A loop tyrosine, with a ring for packing and a hydroxyl for hydrogen bonding, stands out at the site studied here on a peptidyl-prolyl cis-trans isomerase from candidate phyla bacteria.

Target sequence: MGKVVKNGDKITVDYVGKFTDGKVFDTSIESVAKEAGKYMEGRNYGSGLSFEVGAGQMIKGFDKGVVGMKVGETKTVEIPAIEAYGERRDDLVFEVEKSKLPAGEYKEGMMLSDQMGNAFKVAKVTDDKITLDANHDMAGKDLVFDITVLSIDSEDNDDK

Starting minibinder, 63 residues: QYYFFYSPLSKNGKLREISEEEYERMYREAEEKFIEPGSGAMYEKFLDEYIERVKETIKELNQ

The predicted pose of the binder on its target:
Amino acid sequence: MGKVVKNGDKITVDYVGKFTDGKVFDTSIESVAKEAGKYMEGRNYGSGLSFEVGAGQMIKGFDKGVVGMKVGETKTVEIPAIEAYGERRDDLVFEVEKSKLPAGEYKEGMMLSDQMGNAFKVAKVTDDKITLDANHDMAGKDLVFDITVLSIDSEDNDDK
Amino acid sequence: QYYFFYSPLSKNGKLREISEEEYERMYREAEEKFIEPGSGAMYEKFLDEYIERVKETIKELNQ
């Protein structure tokens, strides 16, 4: 059989990243990006995504999922949250009383930062409290990637 | 001791409003550090420290 992806290889892939309901959140493919409303002007579509397998450049489930694939193969990789962006943590969700904050308009979805560079999203606003969420936006989300290997560049090849 | 004059809608104080773009960038930068090869134990320590910093901010806000 032909060459397969191994740890240490530099590979180029096309991918379609989806939530478990099928909604696309990211892709390397221009037509898919346009159809999903995720097209980013100026992004270089059609070149794929290049990375070193097993080097920790990708989320764990993606990195593991490409091992053993062949050039031209397309594989659907289901990635649980623990191997993607991690589980949500309840100890990163906090309530703060409005009476302890300066007056202001607080809205759900408002994004805040502290002096230390920590980021928070306002998850809930009631008459007397604000709930702050410091979890990563993708935390707790299982993901599905359709991955196509475009090329494999082994460690024993010079390429540049 | 600090920051009784904090305003979440200004640059002064414990919290300031940030753009969606800056918010996403801050999390992506932390994620990059998480996925470095051989850094699993270091990532767990980094995450523990992040959690403690966040909790300290919340403690200060609730004072």

All structures and binding verdicts are predictions from a modeled interface, not measurements. Each design mutates the incumbent, the best binder so far. The first incumbent is the starting sequence, which cannot be placed reliably on the target.

What do p.Arg53Asn and p.Lys55Tyr do in helix 2, where the old residues have no established contacts? Predicted affinity is about the same, and the incumbent stays. Removing these two positive charges leaves the binder's position uncertain.

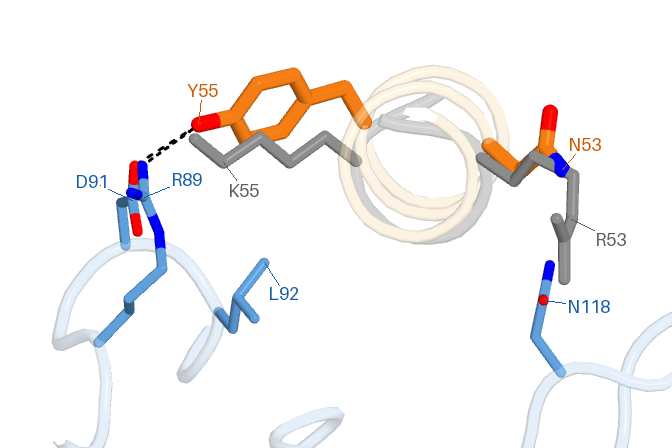
The sites of p.Arg53Asn and p.Lys55Tyr, old side chains gray and new orange, with target Arg89, Asp91, Leu92 and Asn118 in blue. Only one of the repeated predictions is pictured each time, with dashes for its possible hydrogen bonds; the description keeps to bonds found in a majority of the models.

How does the unplaced binder fare with p.Leu9Tyr in a loop, p.Tyr23Lys in helix 1, and p.Ile51Leu and p.Val54Trp in helix 2? The calculation disfavors the set, and it is dropped. There are no dependable contacts to explain why.

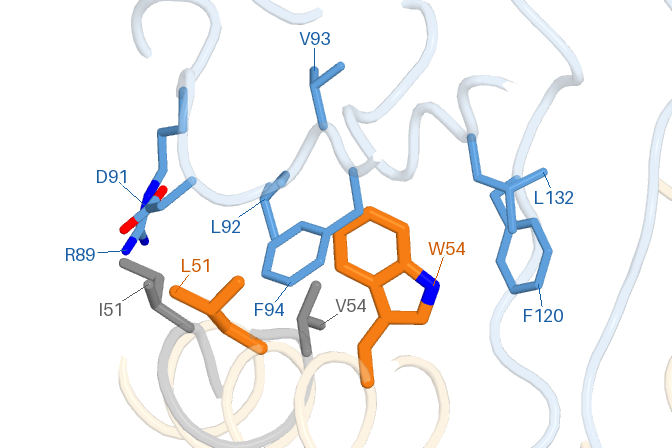
Mutations p.Ile51Leu and p.Val54Trp near target Arg89, Leu92, Phe94 and Phe120.

Does p.Tyr6Phe, removing a hydroxyl from a loop residue with no known partner, matter? It is predicted to be harmless but offers no gain and is not kept. Placement remains unresolved.

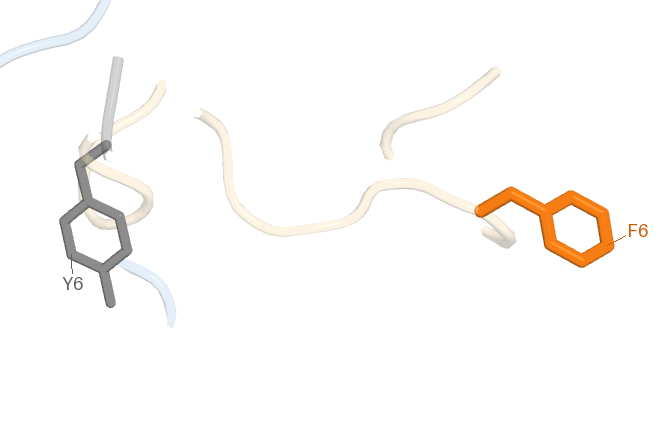
The site of p.Tyr6Phe, with no target residue near enough to draw.

What about p.Ser7Glu and p.Leu9Ile, at loop positions that also lack known partners? Predicted affinity is essentially unchanged, so the incumbent stands. Both new residues merely graze target Met116, probably too lightly to matter.

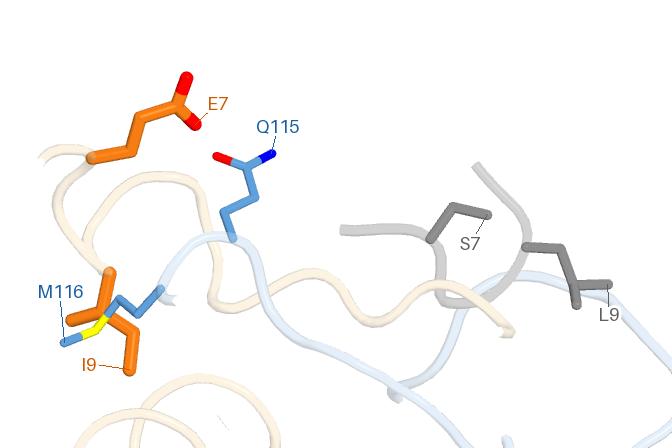
Mutations p.Ser7Glu and p.Leu9Ile beside target Gln115 and Met116.

What follows from p.Arg16Glu in a loop and p.Tyr27Lys in helix 1, where contacts are likewise undefined? The calculation is indifferent, and neither is retained. The rearranged charges still yield no trustworthy binding geometry.

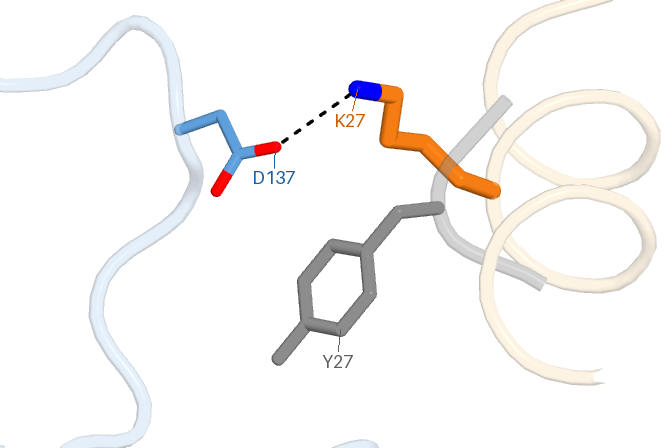
The site of p.Tyr27Lys with target Asp137.

How does the same unplaced binder respond to p.Glu32Asn in helix 1 and p.Tyr50Arg in helix 2? Predicted affinity is higher, and this design becomes the incumbent. Binder Arg50 hydrogen-bonds to the backbone of target Ala119 and Ala134, while binder Asn32 finds no lasting partner. Arginine's hydrogen-bond donors suit backbone carbonyls, making it the likelier contributor, though neither mutation is tested alone.

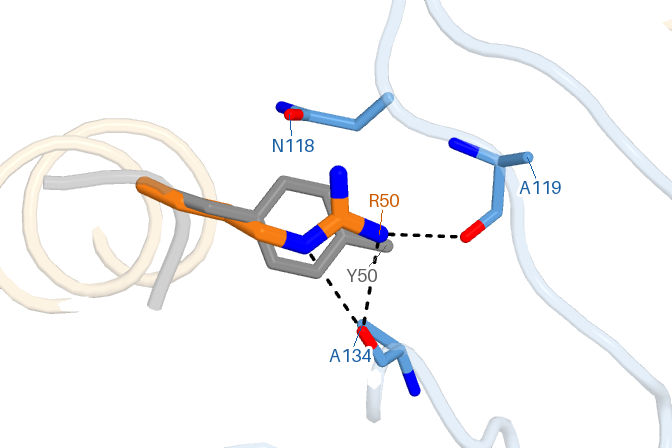
Mutation p.Tyr50Arg with target Asn118, Ala119 and Ala134.

What happens when p.Gly38Pro, at a loop glycine brushing target Gln57 and Met58, joins p.Tyr3Phe, p.Ala30Val and p.Leu47Arg, at unengaged positions in a loop, helix 1 and helix 2? The calculation favors the combination, and all four carry forward. Binder Pro38 nestles among target Leu49, Met58, Ile59, Phe62 and Phe145, with a backbone hydrogen bond to Ile59. Binder Pro37 now meets target Phe25 and Asp26, and binder Gly40 bonds backbone to backbone with target Gln57. Of the other new residues, only Arg47 reaches the target, skimming its Tyr85. Proline plausibly fills a hydrophobic pocket while stiffening the loop, but its share is not isolated.

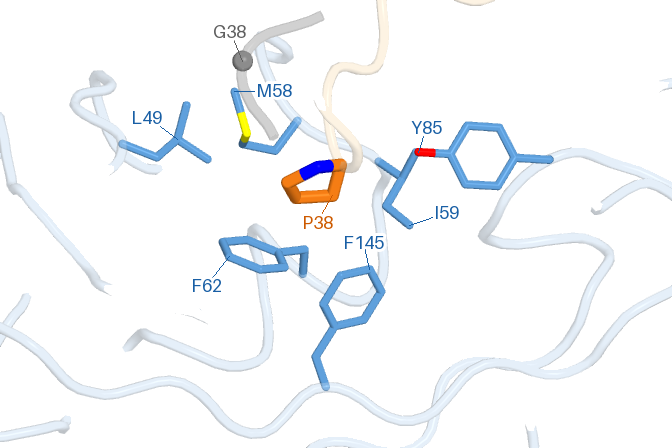
Mutation p.Gly38Pro with target Leu49, Met58, Ile59, Phe62, Tyr85 and Phe145.

What comes of p.Phe34Trp in helix 1 and p.Gly40Asn in helix 2, where phenylalanine grazes target Gly42 and Arg43 and glycine bonds to target Gln57? Predicted affinity holds about level, and the incumbent remains. Binder Trp34 rests on target Met40 and Arg43, while binder Asn40 keeps the backbone bond and adds contact with target Met58 and Ile59. Binder Glu36 gains target Leu49 but loses its salt bridge to target Arg43, so gains and losses may cancel.

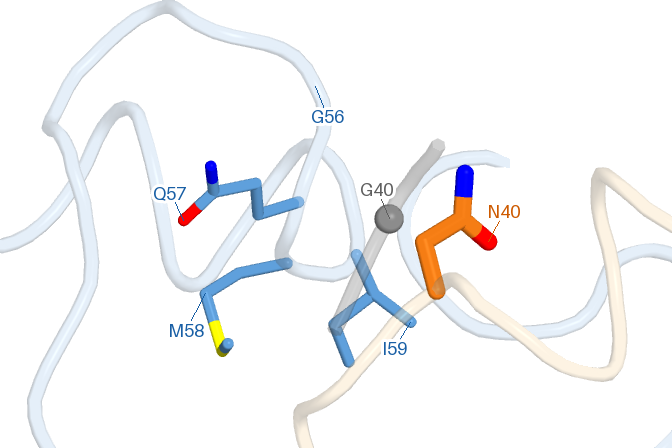
Mutation p.Gly40Asn beside target Gly56, Gln57, Met58 and Ile59.

How do the loop mutations p.Lys14Ile and p.Glu17Ile fare, given that lysine skims target Ser113 through Gln115 and glutamate lies against target Met110? Predicted affinity is far higher, and both enter the incumbent. Binder Ile14 stays peripheral, but Ile17 packs against target Tyr106 and Met110. Binder Leu15 gains target Leu112 and binder Glu31 gains a hydrogen bond and packing with target His136, although binder Glu20, Tyr23 and Met26 lose some packing. Replacing a charge against a nonpolar patch is the likeliest benefit, though the two mutations are not separated.

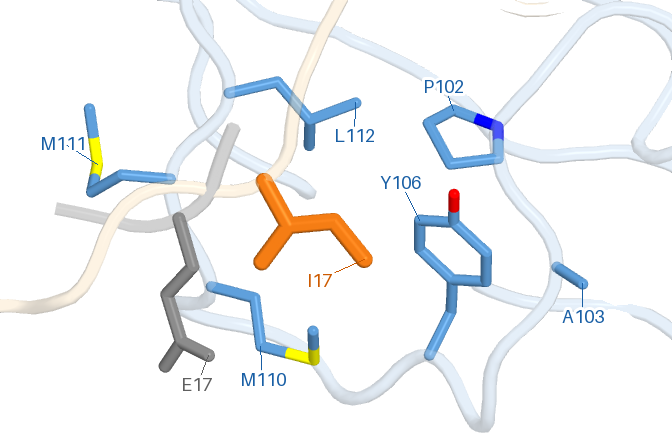
Mutation p.Glu17Ile with target Pro102, Tyr106, Met110 and Leu112.

Binder Tyr27 in helix 1 contacts target Ser113 and Gly117; in the following loop, Glu36 lies against target Asp26, Pro38 fills the pocket and Ser39 brushes its rim. What do p.Tyr27Arg, p.Glu36Leu, p.Pro38Asp and p.Ser39Glu do? Together they are predicted to be harmful and are discarded. Binder Arg27 forms a salt bridge with target Asp137, but binder Leu36 and Asp38 disengage, and Glu39 only grazes target Gln57. A carboxylate probably suits the hydrophobic pocket poorly, though the blame may be shared.

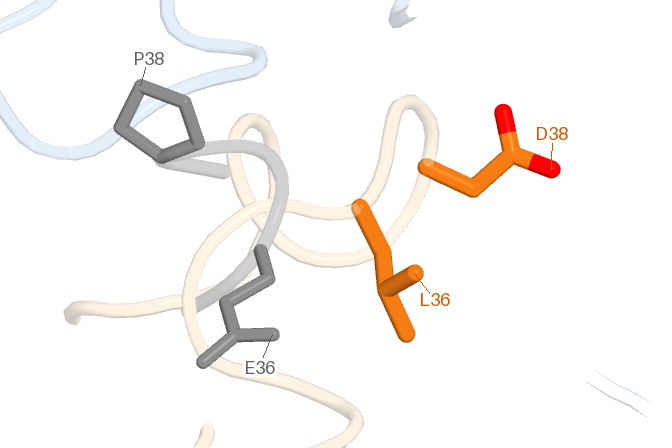
The sites of p.Glu36Leu and p.Pro38Asp, with no target residue near enough to draw.

Does p.Phe34Asn matter, when this helix 1 ring now only brushes target Tyr85? Predicted affinity is lower, so phenylalanine stays. Binder Asn34 has no stable partner, and neighboring Ile35 loses its hold on target Phe25 and Tyr85, despite new packing by binder Pro37 and Pro38. Since tryptophan is tolerated in an earlier design, an aromatic ring here may help position the adjoining loop.

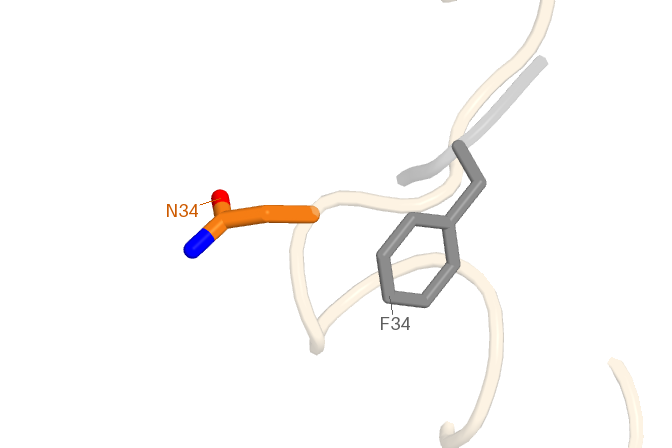
The site of p.Phe34Asn, with no target residue within drawing range.

In the incumbent, Glu31 hydrogen-bonds to target His136, helix 2 residues Ile51 and Ile58 cover target Arg89, Leu92 and Phe94, and terminal Gln63 bonds to target Lys100. What is the effect of p.Glu31Met, p.Ile51Val, p.Ile58Arg and p.Gln63Tyr? This design is disfavored by the calculation and set aside. Binder Met31 trades target His136 for Met138, and binder Val51 keeps the same partners. Binder Arg58 retains target Phe94 but exchanges Leu92 for the Asp91 backbone, while binder Tyr63 scarcely reaches target Lys100. The lost hydrogen bonds and nonpolar packing may outweigh the additions.

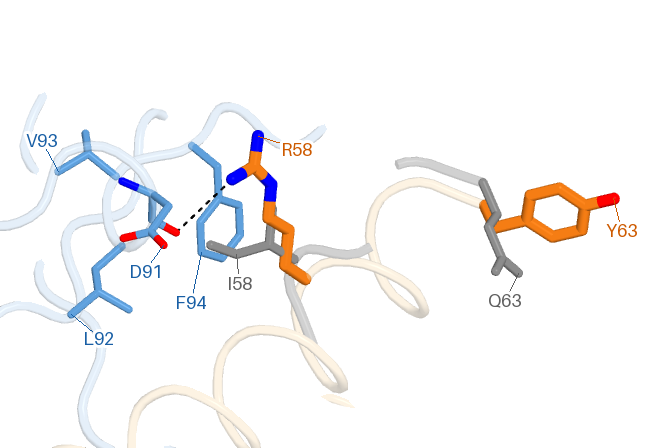
Mutations p.Ile58Arg and p.Gln63Tyr, shown with target Asp91, Leu92, Val93 and Phe94.

Binder Leu9 sits free in a loop, Thr57 in helix 2 hydrogen-bonds to target Asp114 and touches target Phe120, and binder Asn62 and Gln63 lie by target Lys100. How do p.Leu9Asn, p.Thr57Ile, p.Asn62Ser and p.Gln63Arg perform? Predicted affinity is far lower, and none is kept. Binder Ile57 retains only target Phe120. Binder Asn9 stays free, Ser62 grazes target Lys100, and Arg63 preserves the backbone bond to it. Losing threonine's hydroxyl is a plausible cause, though binder Ile35 also loses its bond to target Tyr85.

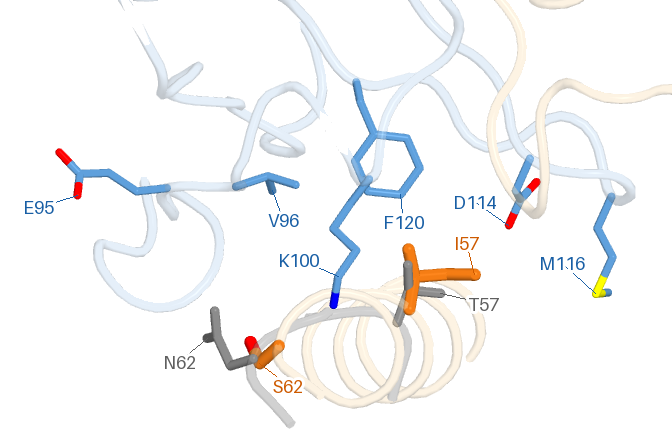
Mutations p.Thr57Ile and p.Asn62Ser with target Glu95, Lys100, Asp114 and Phe120.

What of p.Tyr23Ala and p.Arg47Val, where the helix 1 tyrosine rests on target Met111 and Ala119 and the helix 2 arginine skims target Tyr85 and Gly86? The calculation strongly disfavors the pair, leaving the incumbent in place. Binder Ala23 reaches only target Met111, and binder Val47 has no lasting contact. Hydrogen bonds to target His136 and Tyr85 also disappear, suggesting that the shorter side chains let helix 1 shift.

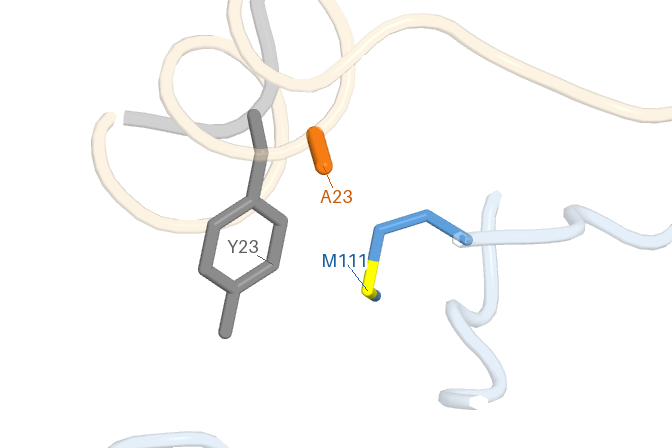
Mutation p.Tyr23Ala beside target Met111.

Does p.Asn12Gln, lengthening a loop residue with no steady partner, change anything? It is predicted to be harmless, without benefit, and is not adopted. Glutamine is equally unengaged, which probably explains the result.

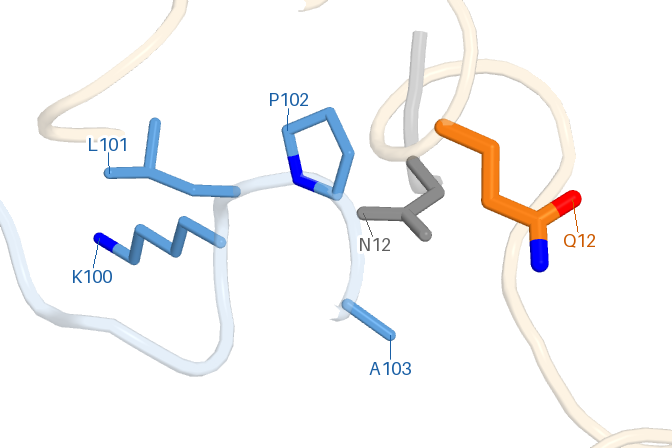
The site of p.Asn12Gln with target Lys100, Leu101, Pro102 and Ala103.

How does p.Leu15Phe fare, at a loop leucine seated against target Leu112, Asp114 and Phe120? It is predicted to be very harmful, so leucine stays. The ring keeps those partners and adds target Leu101 and Leu132, yet binder Ile35, Pro37 and Gln63 lose contacts with target Phe25, Leu49 and Lys100, respectively. Extra bulk here may disturb the fit elsewhere.

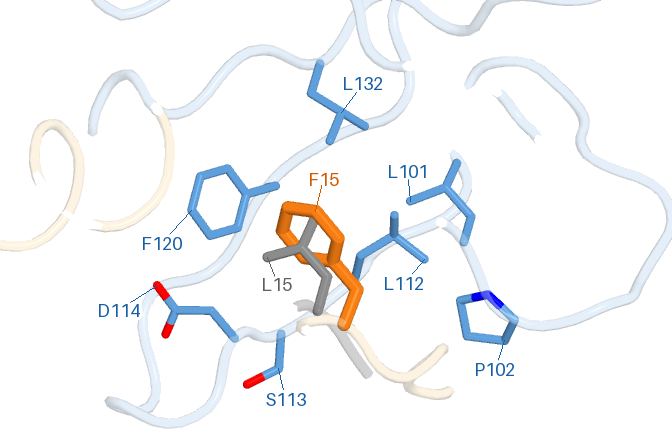
Mutation p.Leu15Phe among target Leu101, Leu112, Asp114, Phe120 and Leu132.

What does p.Tyr23Arg do where the helix 1 ring lies on target Met111 and Ala119? It is predicted to be helpful and joins the incumbent. Binder Arg23 keeps both contacts and adds a salt bridge to target Asp137. Binder Phe46 replaces Glu31 in packing against target His136, and binder Ile35 loses target Phe25. Arginine seems to combine a long stem for packing with a complementary charge, both of which alanine lacks. The earlier lysine, one of several mutations in an unplaced binder, is no clean comparison.

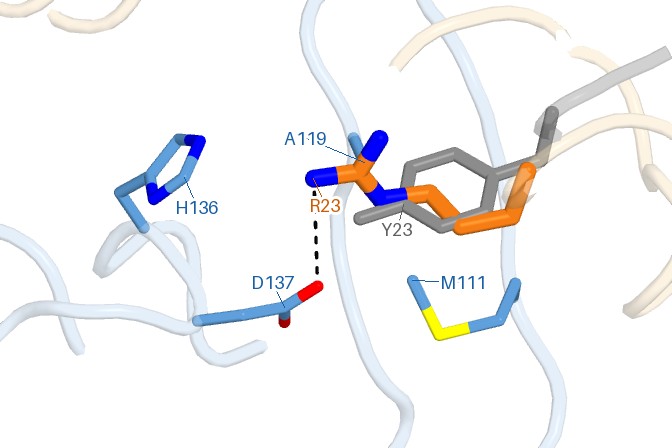
Mutation p.Tyr23Arg with target Met111, Ala119, His136 and Asp137.

This last design is the best overall, with a confidently modeled interface and far higher predicted affinity than the start. It carries p.Tyr3Phe, p.Lys14Ile, p.Glu17Ile, p.Tyr23Arg, p.Ala30Val, p.Glu32Asn, p.Gly38Pro, p.Leu47Arg and p.Tyr50Arg.

Final sequence: QYFFFYSPLSKNGILRIISEEERERMYREVENKFIEPPSGAMYEKFRDERIERVKETIKELNQ

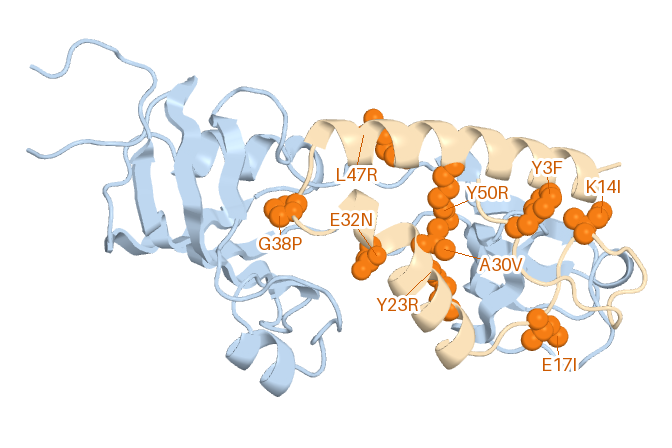
The whole final complex, with the target pale blue, the binder pale orange and side chains that differ from the start as orange spheres.

For this target, the predictions favor well-fitted nonpolar side chains supported by specific polar contacts. Binder Pro38 occupies the pocket of target Tyr15, Met58, Ile59, Phe62 and Phe145. Binder Ile17 covers target Tyr106 and Met110, binder Leu15 fits against target Leu112 and Phe120, and binder Ile51 and Ile58 meet target Leu92 and Phe94. The favored polar pairings, binder first, are Arg23 with Asp137, Arg50 with the Ala119 and Ala134 backbone, Thr57 with Asp114, and Glu31 with His136.

Single mutations support arginine at binder position 23 and argue against phenylalanine at 15 or asparagine in place of the ring at 34. The other preferences are inferred from combined mutations, in which the predictions disfavor a charge at 38 or 58, a very short side chain at 23, and the loss of hydrogen-bonding groups at 31 and 57.